A tyrosine on an exposed strand sits at the heart of this binding site, among aromatic neighbours flanked by loops and an acidic stretch of helix. It belongs to an SCP domain-containing protein from Neoptera, the target of a 93-residue minibinder. All structures and binding outcomes described here come from computation, not measurement.

Target sequence: MGCNSSEFQNECLKAHNEYRSKHKVPPLKLNKDLCHYAQEWAEHLSSKSIMQHRSQNKYGENIYYFFSSDLNHVVKGRDAVDSWYDEIKQHIFNLEPRTTGTGHFTQVVWKESKELGVGWKTNDKGQTFVVCNYSPPGNYIGKYAANVPPVGGF

Starting binder: QRRRKSAGDVETIEVHNLPGIPRLVVRIRWGEDTASLEFRAEVENPHKPGEILNIAGLLELPRRVAERLSEDEVLRIVRREVRKALERITRNQ

Here is the predicted structure of the unmutated complex.
């Protein structure tokens, strides 16, 4: 299962890096250990049918939940990233966020994050959980203006 | 509402500022015998103020049923599913 997942992980990475390029921040690179880390959590969430951030997490973390009544539907690696990035419509650049409603987007494009881990699991109830972990983590209070440039860069 | 759609057509509905749901996007993908309601919702977590959860999904309906639904009826169906998903995935909180 994990070895057969490399296409999903590559699609997820590619989507991140397409968006990051629009903001003129350096690309992320997949990290094998971070992917195993993310995969462990995706499997945990899927087995419990819960949406919860990993406790005592050393890394940044985005989680995506998808439900399908069509059990043959396959979530693509970019789907989570497209959803997270779409929060850009509500983000105000050059200011600290007043809400957490754009935190998935800001982590996707966080300039100082360098490595990505991707895990995902679909259970037999049609639920898919995608977990991305980021190293170094993003979304540090006080650092948004420097790490989240607008489209086209500073 | 009663319009005939070709198989492969996609119709998009986007709404903002629903109670507990700052943003909801629904795409209706018309198939030959079915229609798929593909949705993405930004949802407030009632157990953690300030936290926004992304809930996405797909609901498959018989085409003849979907053809009779108004935009408001589509939104009500999707909002109900979003609420059910939220309750399921946050029940431990």
């Amino acid at each position: 299962m994990g070895c057969n997942s490399s296409e999903f992980q590559n699609e997820c990475l590619k989507a991140h890096n397409e968006y990051r390029s629009k903001h003129k921040v350096p690309p992320l690179k997949l990290n094998k250990d971070l992917c195993h880390y993310a995969q462990e959590w995706a499997e945990h969430l899927s087995s419990k049918s819960i949406m919860q951030h990993r406790s005592q997490n050393k890394y940044g973390e985005n989680i995506y939940y998808f439900f399908s009544s069509d059990l043959n539907h396959v979530v693509k690696g970019r789907d989570a990233v497209d959803s997270w990035y779409d929060e850009i419509k509500q983000h105000i650049f050059n200011l600290e966020p007043r809400t957490t409603g754009t935190g998935h987007f800001t982590q996707v494009v966080w300039k100082e994050s360098k490595e990505l881990g991707v895990g995902w699991k679909t259970n037999d109830k049609g639920q898919t959980f995608v977990v991305c972990n980021y190293s170094p983590p993003g979304n540090y209070i006080g650092k948004y203006a420097a790490n989240v440039p607008p489209v086209g860069g500073f | 509402q009663r319009r005939r759609k070709s198989a492969g057509d996609v119709e998009t509905i986007e709404v903002h500022n629903l109670p507990g749901i700052p943003r909801l996007v629904v795409r209706i993908r018309w198939g030959e015998d079915t229609a798929s309601l593909e949705f993405r919702a930004e949802v407030e977590n009632p157990h953690k103020p300030g936290e926004i959860l992304n809930i996405a999904g797909l609901l498959e309906l018989p085409r003849r049923v979907a053809e009779r639904l108004s935009e408001d009826e589509v939104l009500r169906i999707v909002r109900r599913e979003v609420r059910k998903a939220l309750e399921r995935i946050t029940r431990n909180q």

The binder lays its fourth strand alongside the target's, pairing backbones at Tyr65, Phe67 and Ser69, while its second helix covers the target's Ile50, Met51 and Tyr65. This sequence is the first working design.

What happens on changing the binder's leucine 58 to phenylalanine and glutamate 60 to arginine, both in the fourth strand? The mutant is predicted to bind more weakly. Arg60 forms a salt bridge with the target's Asp70, and Phe58 retains leucine's contacts while also reaching Asp70. The ring may fit less comfortably, but these contacts do not explain the loss.

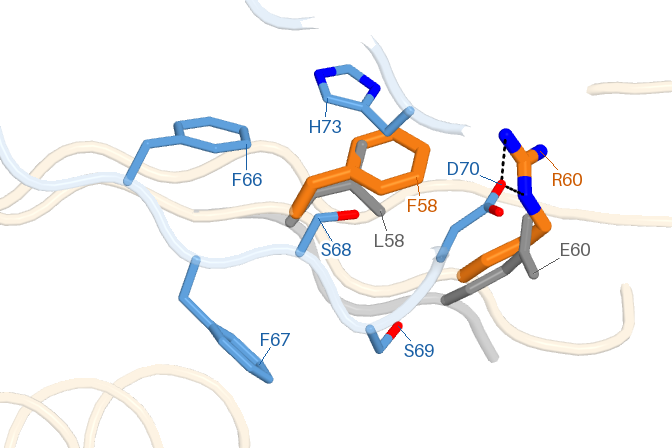
Leucine 58 to phenylalanine and glutamate 60 to arginine, with old side chains gray, new ones orange, and target residues including Phe66, Asp70 and His73 blue. The close-ups each come from a single predicted structure, whose polar contacts are dashed; the discussion ignores those that don't recur across predictions.

How about glutamate 42 to proline, in the third strand, with glutamate 60 to leucine? Predicted binding tightens, and this becomes the working design. Pro42 gives up a hydrogen bond to the target's Gln90. Leu60 keeps the backbone bond to the target's Ser69 and rests against Asp70, where glutamate had brought two negative charges together. Relief of that repulsion is a plausible cause, though either replacement could contribute.

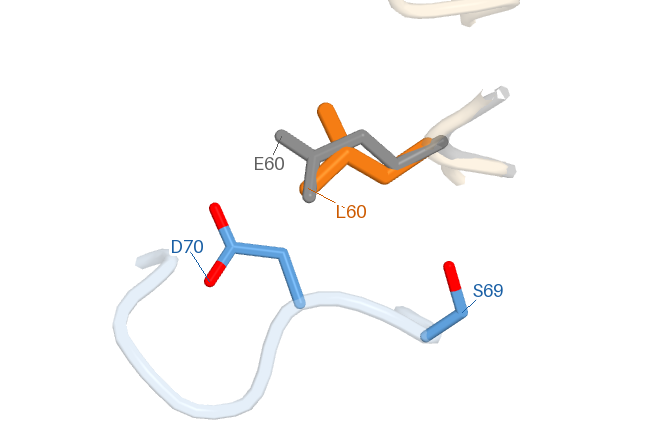
Glutamate 60 to leucine, beside the target's Ser69 and Asp70.

What follows from asparagine 54 to phenylalanine and alanine 56 to valine, in the fourth strand? Predicted binding is about the same, so neither is kept. Position 54 trades a hydrogen bond to the target's His104 for ring contact with Glu87 and His104. Val56 still touches the target's Tyr64 and Phe66 but loses the backbone pairing with Tyr65. Gains and losses may cancel.

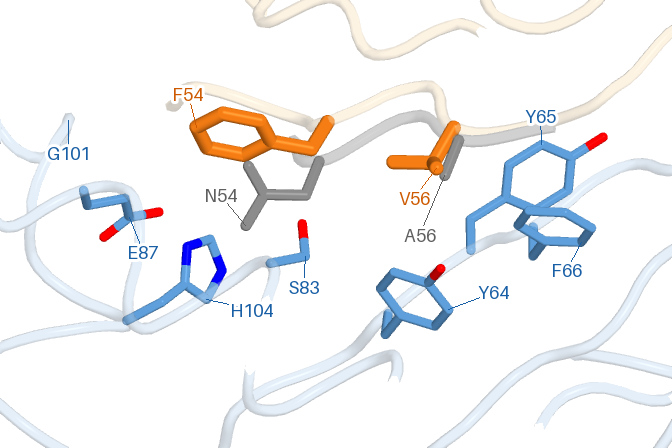
Asparagine 54 to phenylalanine and alanine 56 to valine, near the target's Tyr64, Phe66, Glu87 and His104.

How does the binder respond to arginine 23 to tryptophan, in its second strand, plus leucine 58 to histidine? It is predicted to bind far more weakly. Trp23 touches the target's Asp86 and Gln90 but cannot keep the salt bridge to Asp86, although the binder's Arg40 picks one up. His58 adds a hydrogen bond to the target's Ser68 while placing a polar ring against Phe66. Either the lost charge or the added polarity could be costly.

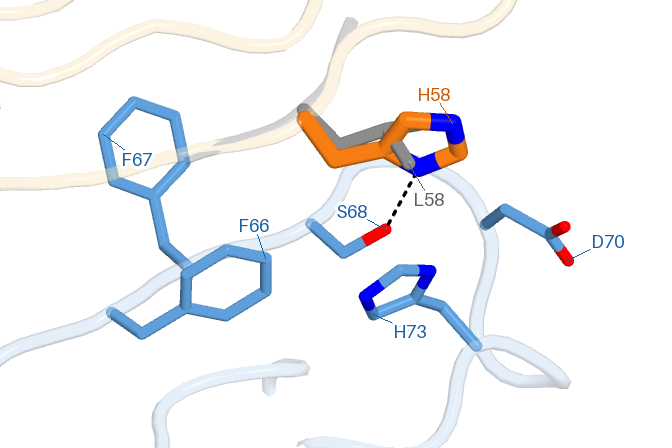
Leucine 58 to histidine, among the target's Phe66, Ser68 and His73.

And asparagine 54 to tyrosine alone? Modelled binding weakens. The hydrogen bond to the target's His104 goes, while tyrosine lies against the target's Tyr64, Ser83 and Glu87 and bonds to the backbones of Tyr65 and Ser83. The richer contacts offer no clear reason for the decline, a reminder that touching more of a target need not mean fitting it better.

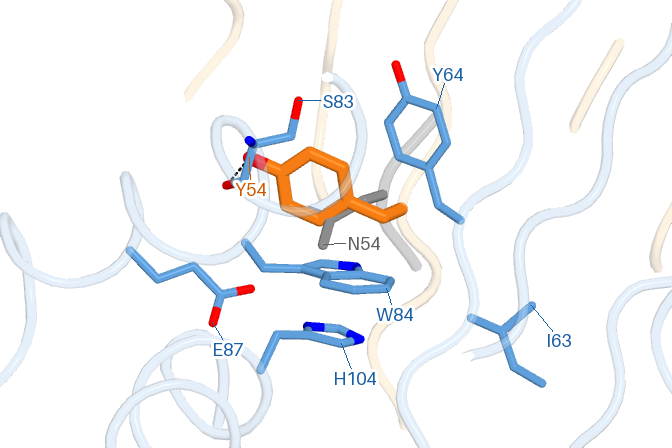
Asparagine 54 to tyrosine, with the target's Tyr64, Ser83, Glu87 and His104.

What does alanine 85 to glutamine do in the second helix? This mutant is predicted to bind more tightly and becomes the working design. Alanine merely touched the target's Tyr65, whereas glutamine also hydrogen-bonds to it and extends to Phe67. That reach probably helps, even though the binder's Ala56 loses its backbone bond to Tyr65. Elsewhere, the binder's Arg40 gains a salt bridge with the target's Asp86.

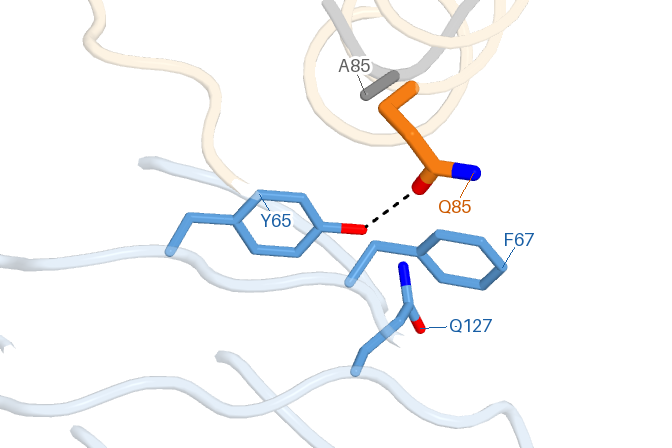
Alanine 85 to glutamine, facing the target's Tyr65, Phe67 and Gln127.

What if leucine 58 to phenylalanine accompanies glutamine 85 to glutamate? Weaker binding is predicted. Glu85 preserves glutamine's contacts but puts a charge against the target's Tyr65 and Phe67, where shedding water may be expensive. Phe58 again adds contact with the target's Asp70. Both mutants carrying this ring fare worse, which casts suspicion on it without isolating it.

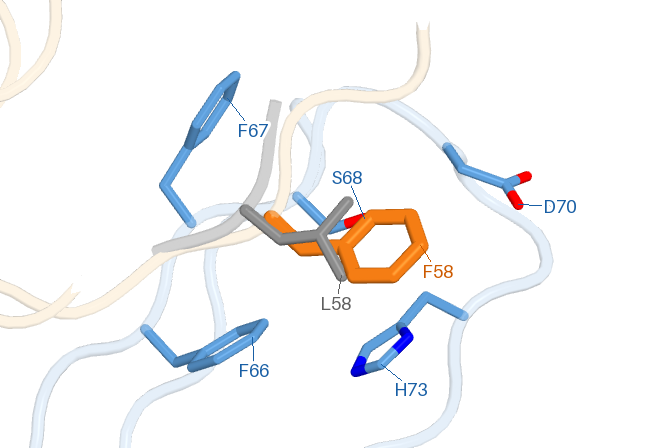
Leucine 58 to phenylalanine, near the target's Phe66, Asp70 and His73.

Does glutamine 93 to valine matter, at the binder's tail? It leaves predicted binding essentially unchanged, and glutamine stays. A hydrogen bond to the backbone of the target's Met51 disappears, and valine finds no lasting partner. Chain ends are often mobile, so that bond may be worth little.

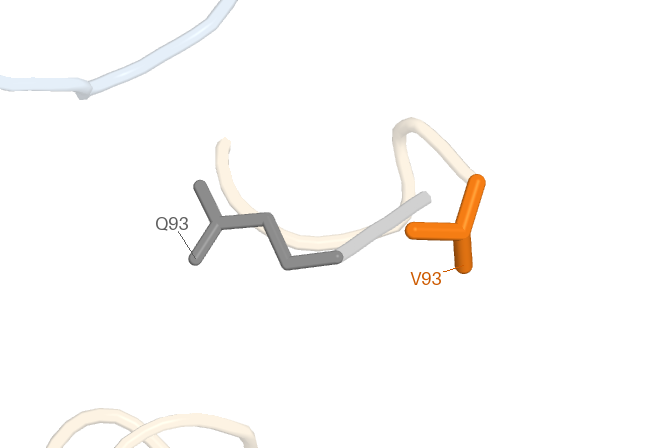
Glutamine 93 to valine, with the old binder laid onto the new pose and no target residue near enough to draw.

What comes of arginine 88 to glutamine, in the second helix? The mutant is expected to bind about as well and is set aside. Simple contact with the target's Gln127 becomes a hydrogen bond, and the binder's Gln85 bonds there too, while its Arg91 approaches the target's similarly charged Lys125. The new bonds may only substitute for bonds to water.

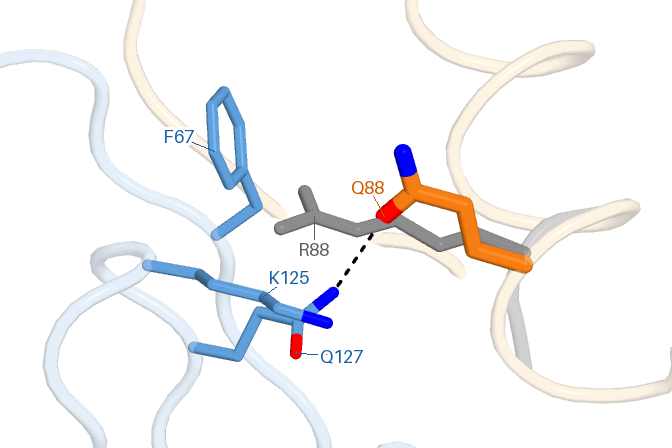
Arginine 88 to glutamine, beside the target's Phe67, Lys125 and Gln127.

How do alanine 56 to glycine and isoleucine 89 to tyrosine fare together? Computed binding is far weaker. Gly56 keeps its backbone bond to the target's Phe67 but has no side chain to meet Tyr64 and Phe66. In the second helix, Ile89 nestled against the target's Ile50, Met51 and Tyr65; tyrosine touches only Met51 and loses the backbone bond to it. Thinning two hydrophobic patches at once likely explains the large drop.

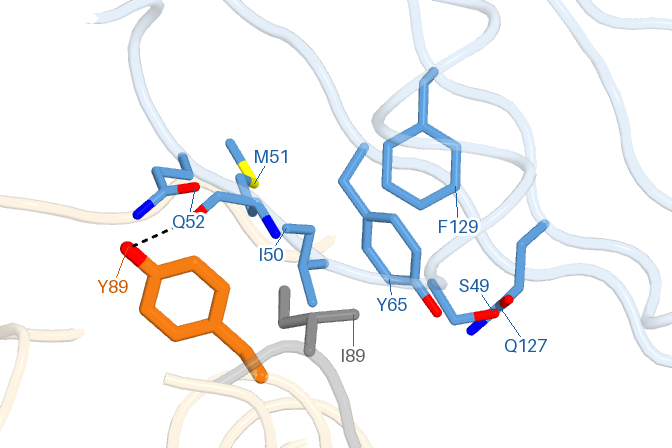
Isoleucine 89 to tyrosine, with the target's Ile50, Met51 and Tyr65.

What about returning leucine 60 to glutamate and glutamine 85 to alanine? The pair is predicted to bind more weakly, so Leu60 and Gln85 remain. Negative charge again sits beside the target's Asp70, and position 85 loses its hydrogen bond to the target's Tyr65 and its reach to Phe67. Contacts recovered along the binder's fourth strand apparently cannot compensate.

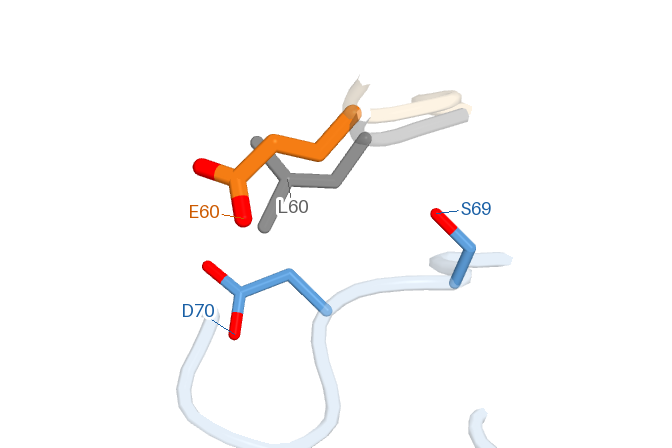
Leucine 60 to glutamate, next to the target's Ser69 and Asp70.

Where do glycine 57 to alanine and leucine 60 to glutamine lead, in the fourth strand? Predicted affinity holds level, and the working design stands. Ala57 settles against the target's Phe67, which glycine only grazed, and Gln60 hydrogen-bonds to the target's Asp70. This suggests that position 60 need not be hydrophobic, since a neutral polar residue also seems acceptable.

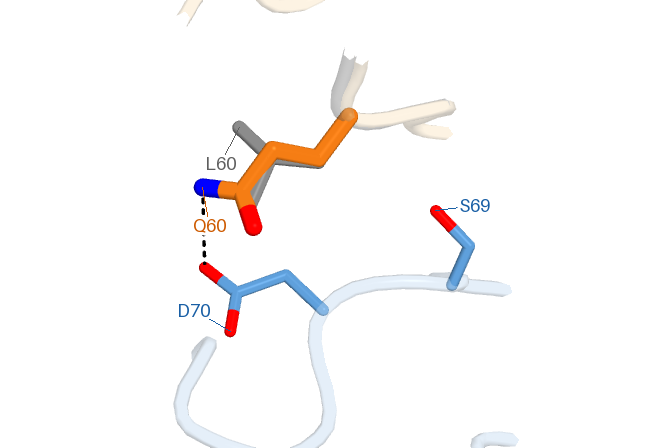
Leucine 60 to glutamine, alongside the target's Ser69 and Asp70.

And leucine 59 to tyrosine with leucine 60 to aspartate? Here the prediction is for weaker binding. Position 59 hardly meets the target with either side chain. Asp60 keeps the backbone bond to the target's Ser69 but brings an acid close to Asp70. Repulsion would match the glutamate results, although Tyr59 may share the blame.

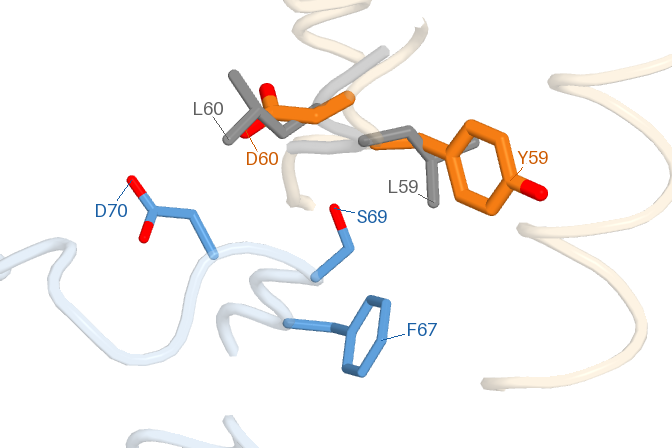
Leucine 60 to aspartate and leucine 59 to tyrosine, near the target's Phe67, Ser69 and Asp70.

What is the effect of arginine 40 to glutamate, in the third strand, with leucine 53 to lysine, in the fourth? The mutant is predicted to bind far more weakly. It cannot be placed reliably on the target, so its contacts are unknown. Arg40 had formed a salt bridge with the target's Asp86, and Leu53 had leaned on the target's Met51. Reversing one charge and introducing another could spoil both interactions.

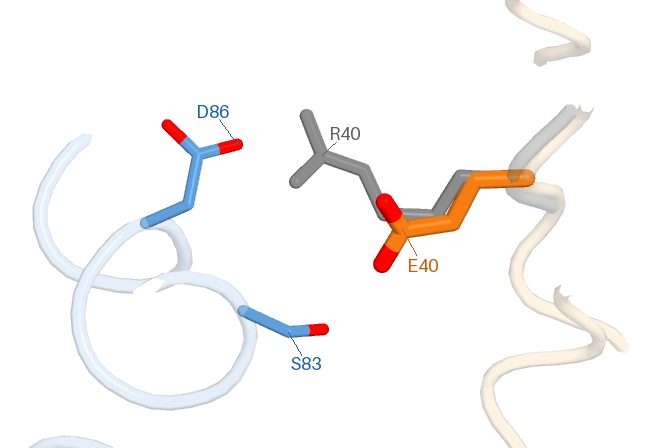
Arginine 40 to glutamate, with the mutant laid onto the earlier pose beside the target's Ser83 and Asp86.

How does asparagine 54 to isoleucine combine with alanine 56 to asparagine? Tighter binding is predicted, and both enter the working design. Ile54 exchanges a hydrogen bond to the target's Glu87 for close contact with Glu87 and His104. Asn56 stays against the target's Tyr64 and Phe66, restores backbone pairing with Tyr65, and adds hydrogen bonds to that backbone and to Ser83. The binder's Arg40 also bonds to Ser83. This network may secure the strand, though neither replacement is tested alone.

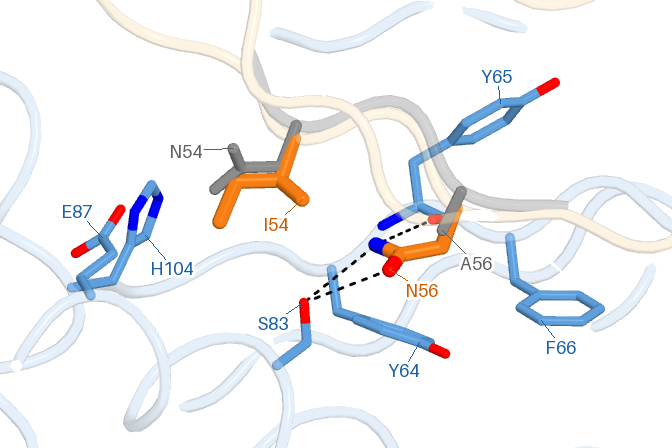
Alanine 56 to asparagine and asparagine 54 to isoleucine, among the target's Tyr64, Tyr65, Ser83, Glu87 and His104.

What happens with arginine 23 to glutamine and glutamine 85 to isoleucine? Modelled binding scarcely moves, and neither is carried forward. Position 23 swaps its salt bridge to the target's Asp86 for a hydrogen bond to Gln90, also escaping the like charge of Lys89. Ile85 loses the hydrogen bond to the target's Tyr65 but still covers it and Phe67, hinting that coverage matters more than the bond.

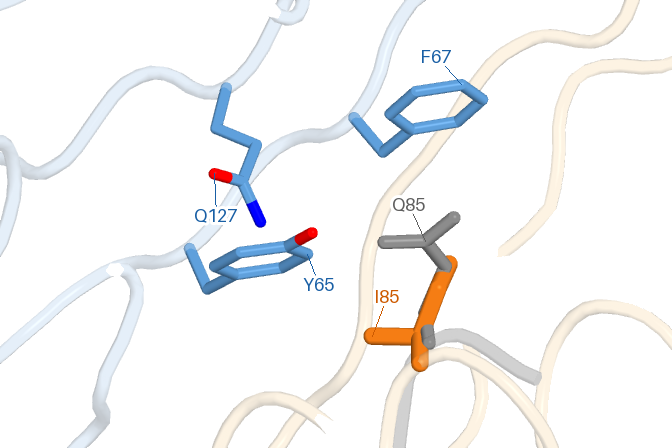
Glutamine 85 to isoleucine, facing the target's Tyr65, Phe67 and Gln127.

What of isoleucine 54 to proline with leucine 60 to glutamate? This mutant is predicted to bind more weakly and is dropped. Pro54 touches the target's His104 but no longer Glu87, and proline generally suits strands poorly. Glu60 once more sets a negative charge by the target's Asp70. Both could contribute.

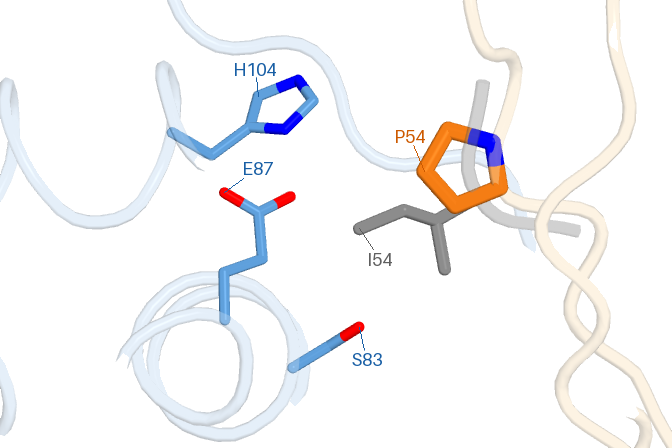
Isoleucine 54 to proline, near the target's Ser83, Glu87 and His104.

The best design overall carries glutamate 42 to proline, asparagine 54 to isoleucine, alanine 56 to asparagine, glutamate 60 to leucine and alanine 85 to glutamine. It is predicted to bind far more tightly than the start, with a confidently modelled interface.

Final binder: QRRRKSAGDVETIEVHNLPGIPRLVVRIRWGEDTASLEFRAPVENPHKPGEILIINGLLLLPRRVAERLSEDEVLRIVRREVRKQLERITRNQ

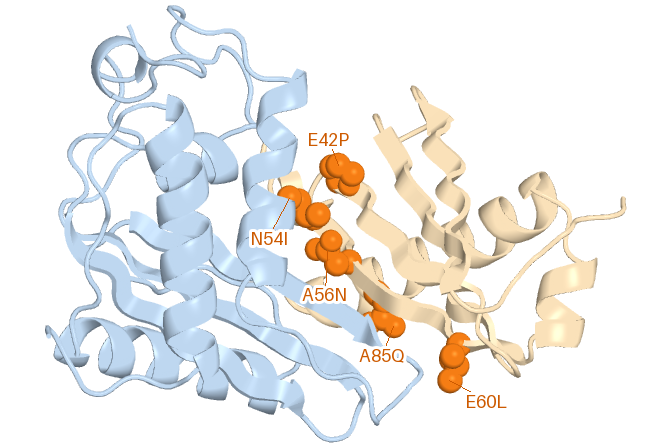
The whole final complex, with the target pale blue, the binder pale orange, and side chains that differ from the start as orange spheres.

Against this target, the predictions favor a binder strand paired with the backbone of Tyr65, Phe67 and Ser69. Along that binder strand they favor isoleucine at 54 together with a hydrogen-bonding asparagine at 56, leucine at 58, and a neutral residue such as leucine or glutamine at 60. On the binder's helix, position 85 does best with enough length to cover the target's Tyr65 and Phe67, and 89 with a branched hydrophobic side chain against the target's Ile50 and Met51. Paired replacements also support keeping the binder's positive Arg40 near the target's Asp86 and its nonpolar Leu53 by the target's Met51, while binder positions 88 and 93 appear tolerant.

The predictions disfavor tyrosine at binder position 54 and, repeatedly, an acid at 60. With less certainty about individual causes, they also count against rings at 58 or 89, glycine at 56, proline at 54, tryptophan at 23, and glutamate at 40 combined with lysine at 53.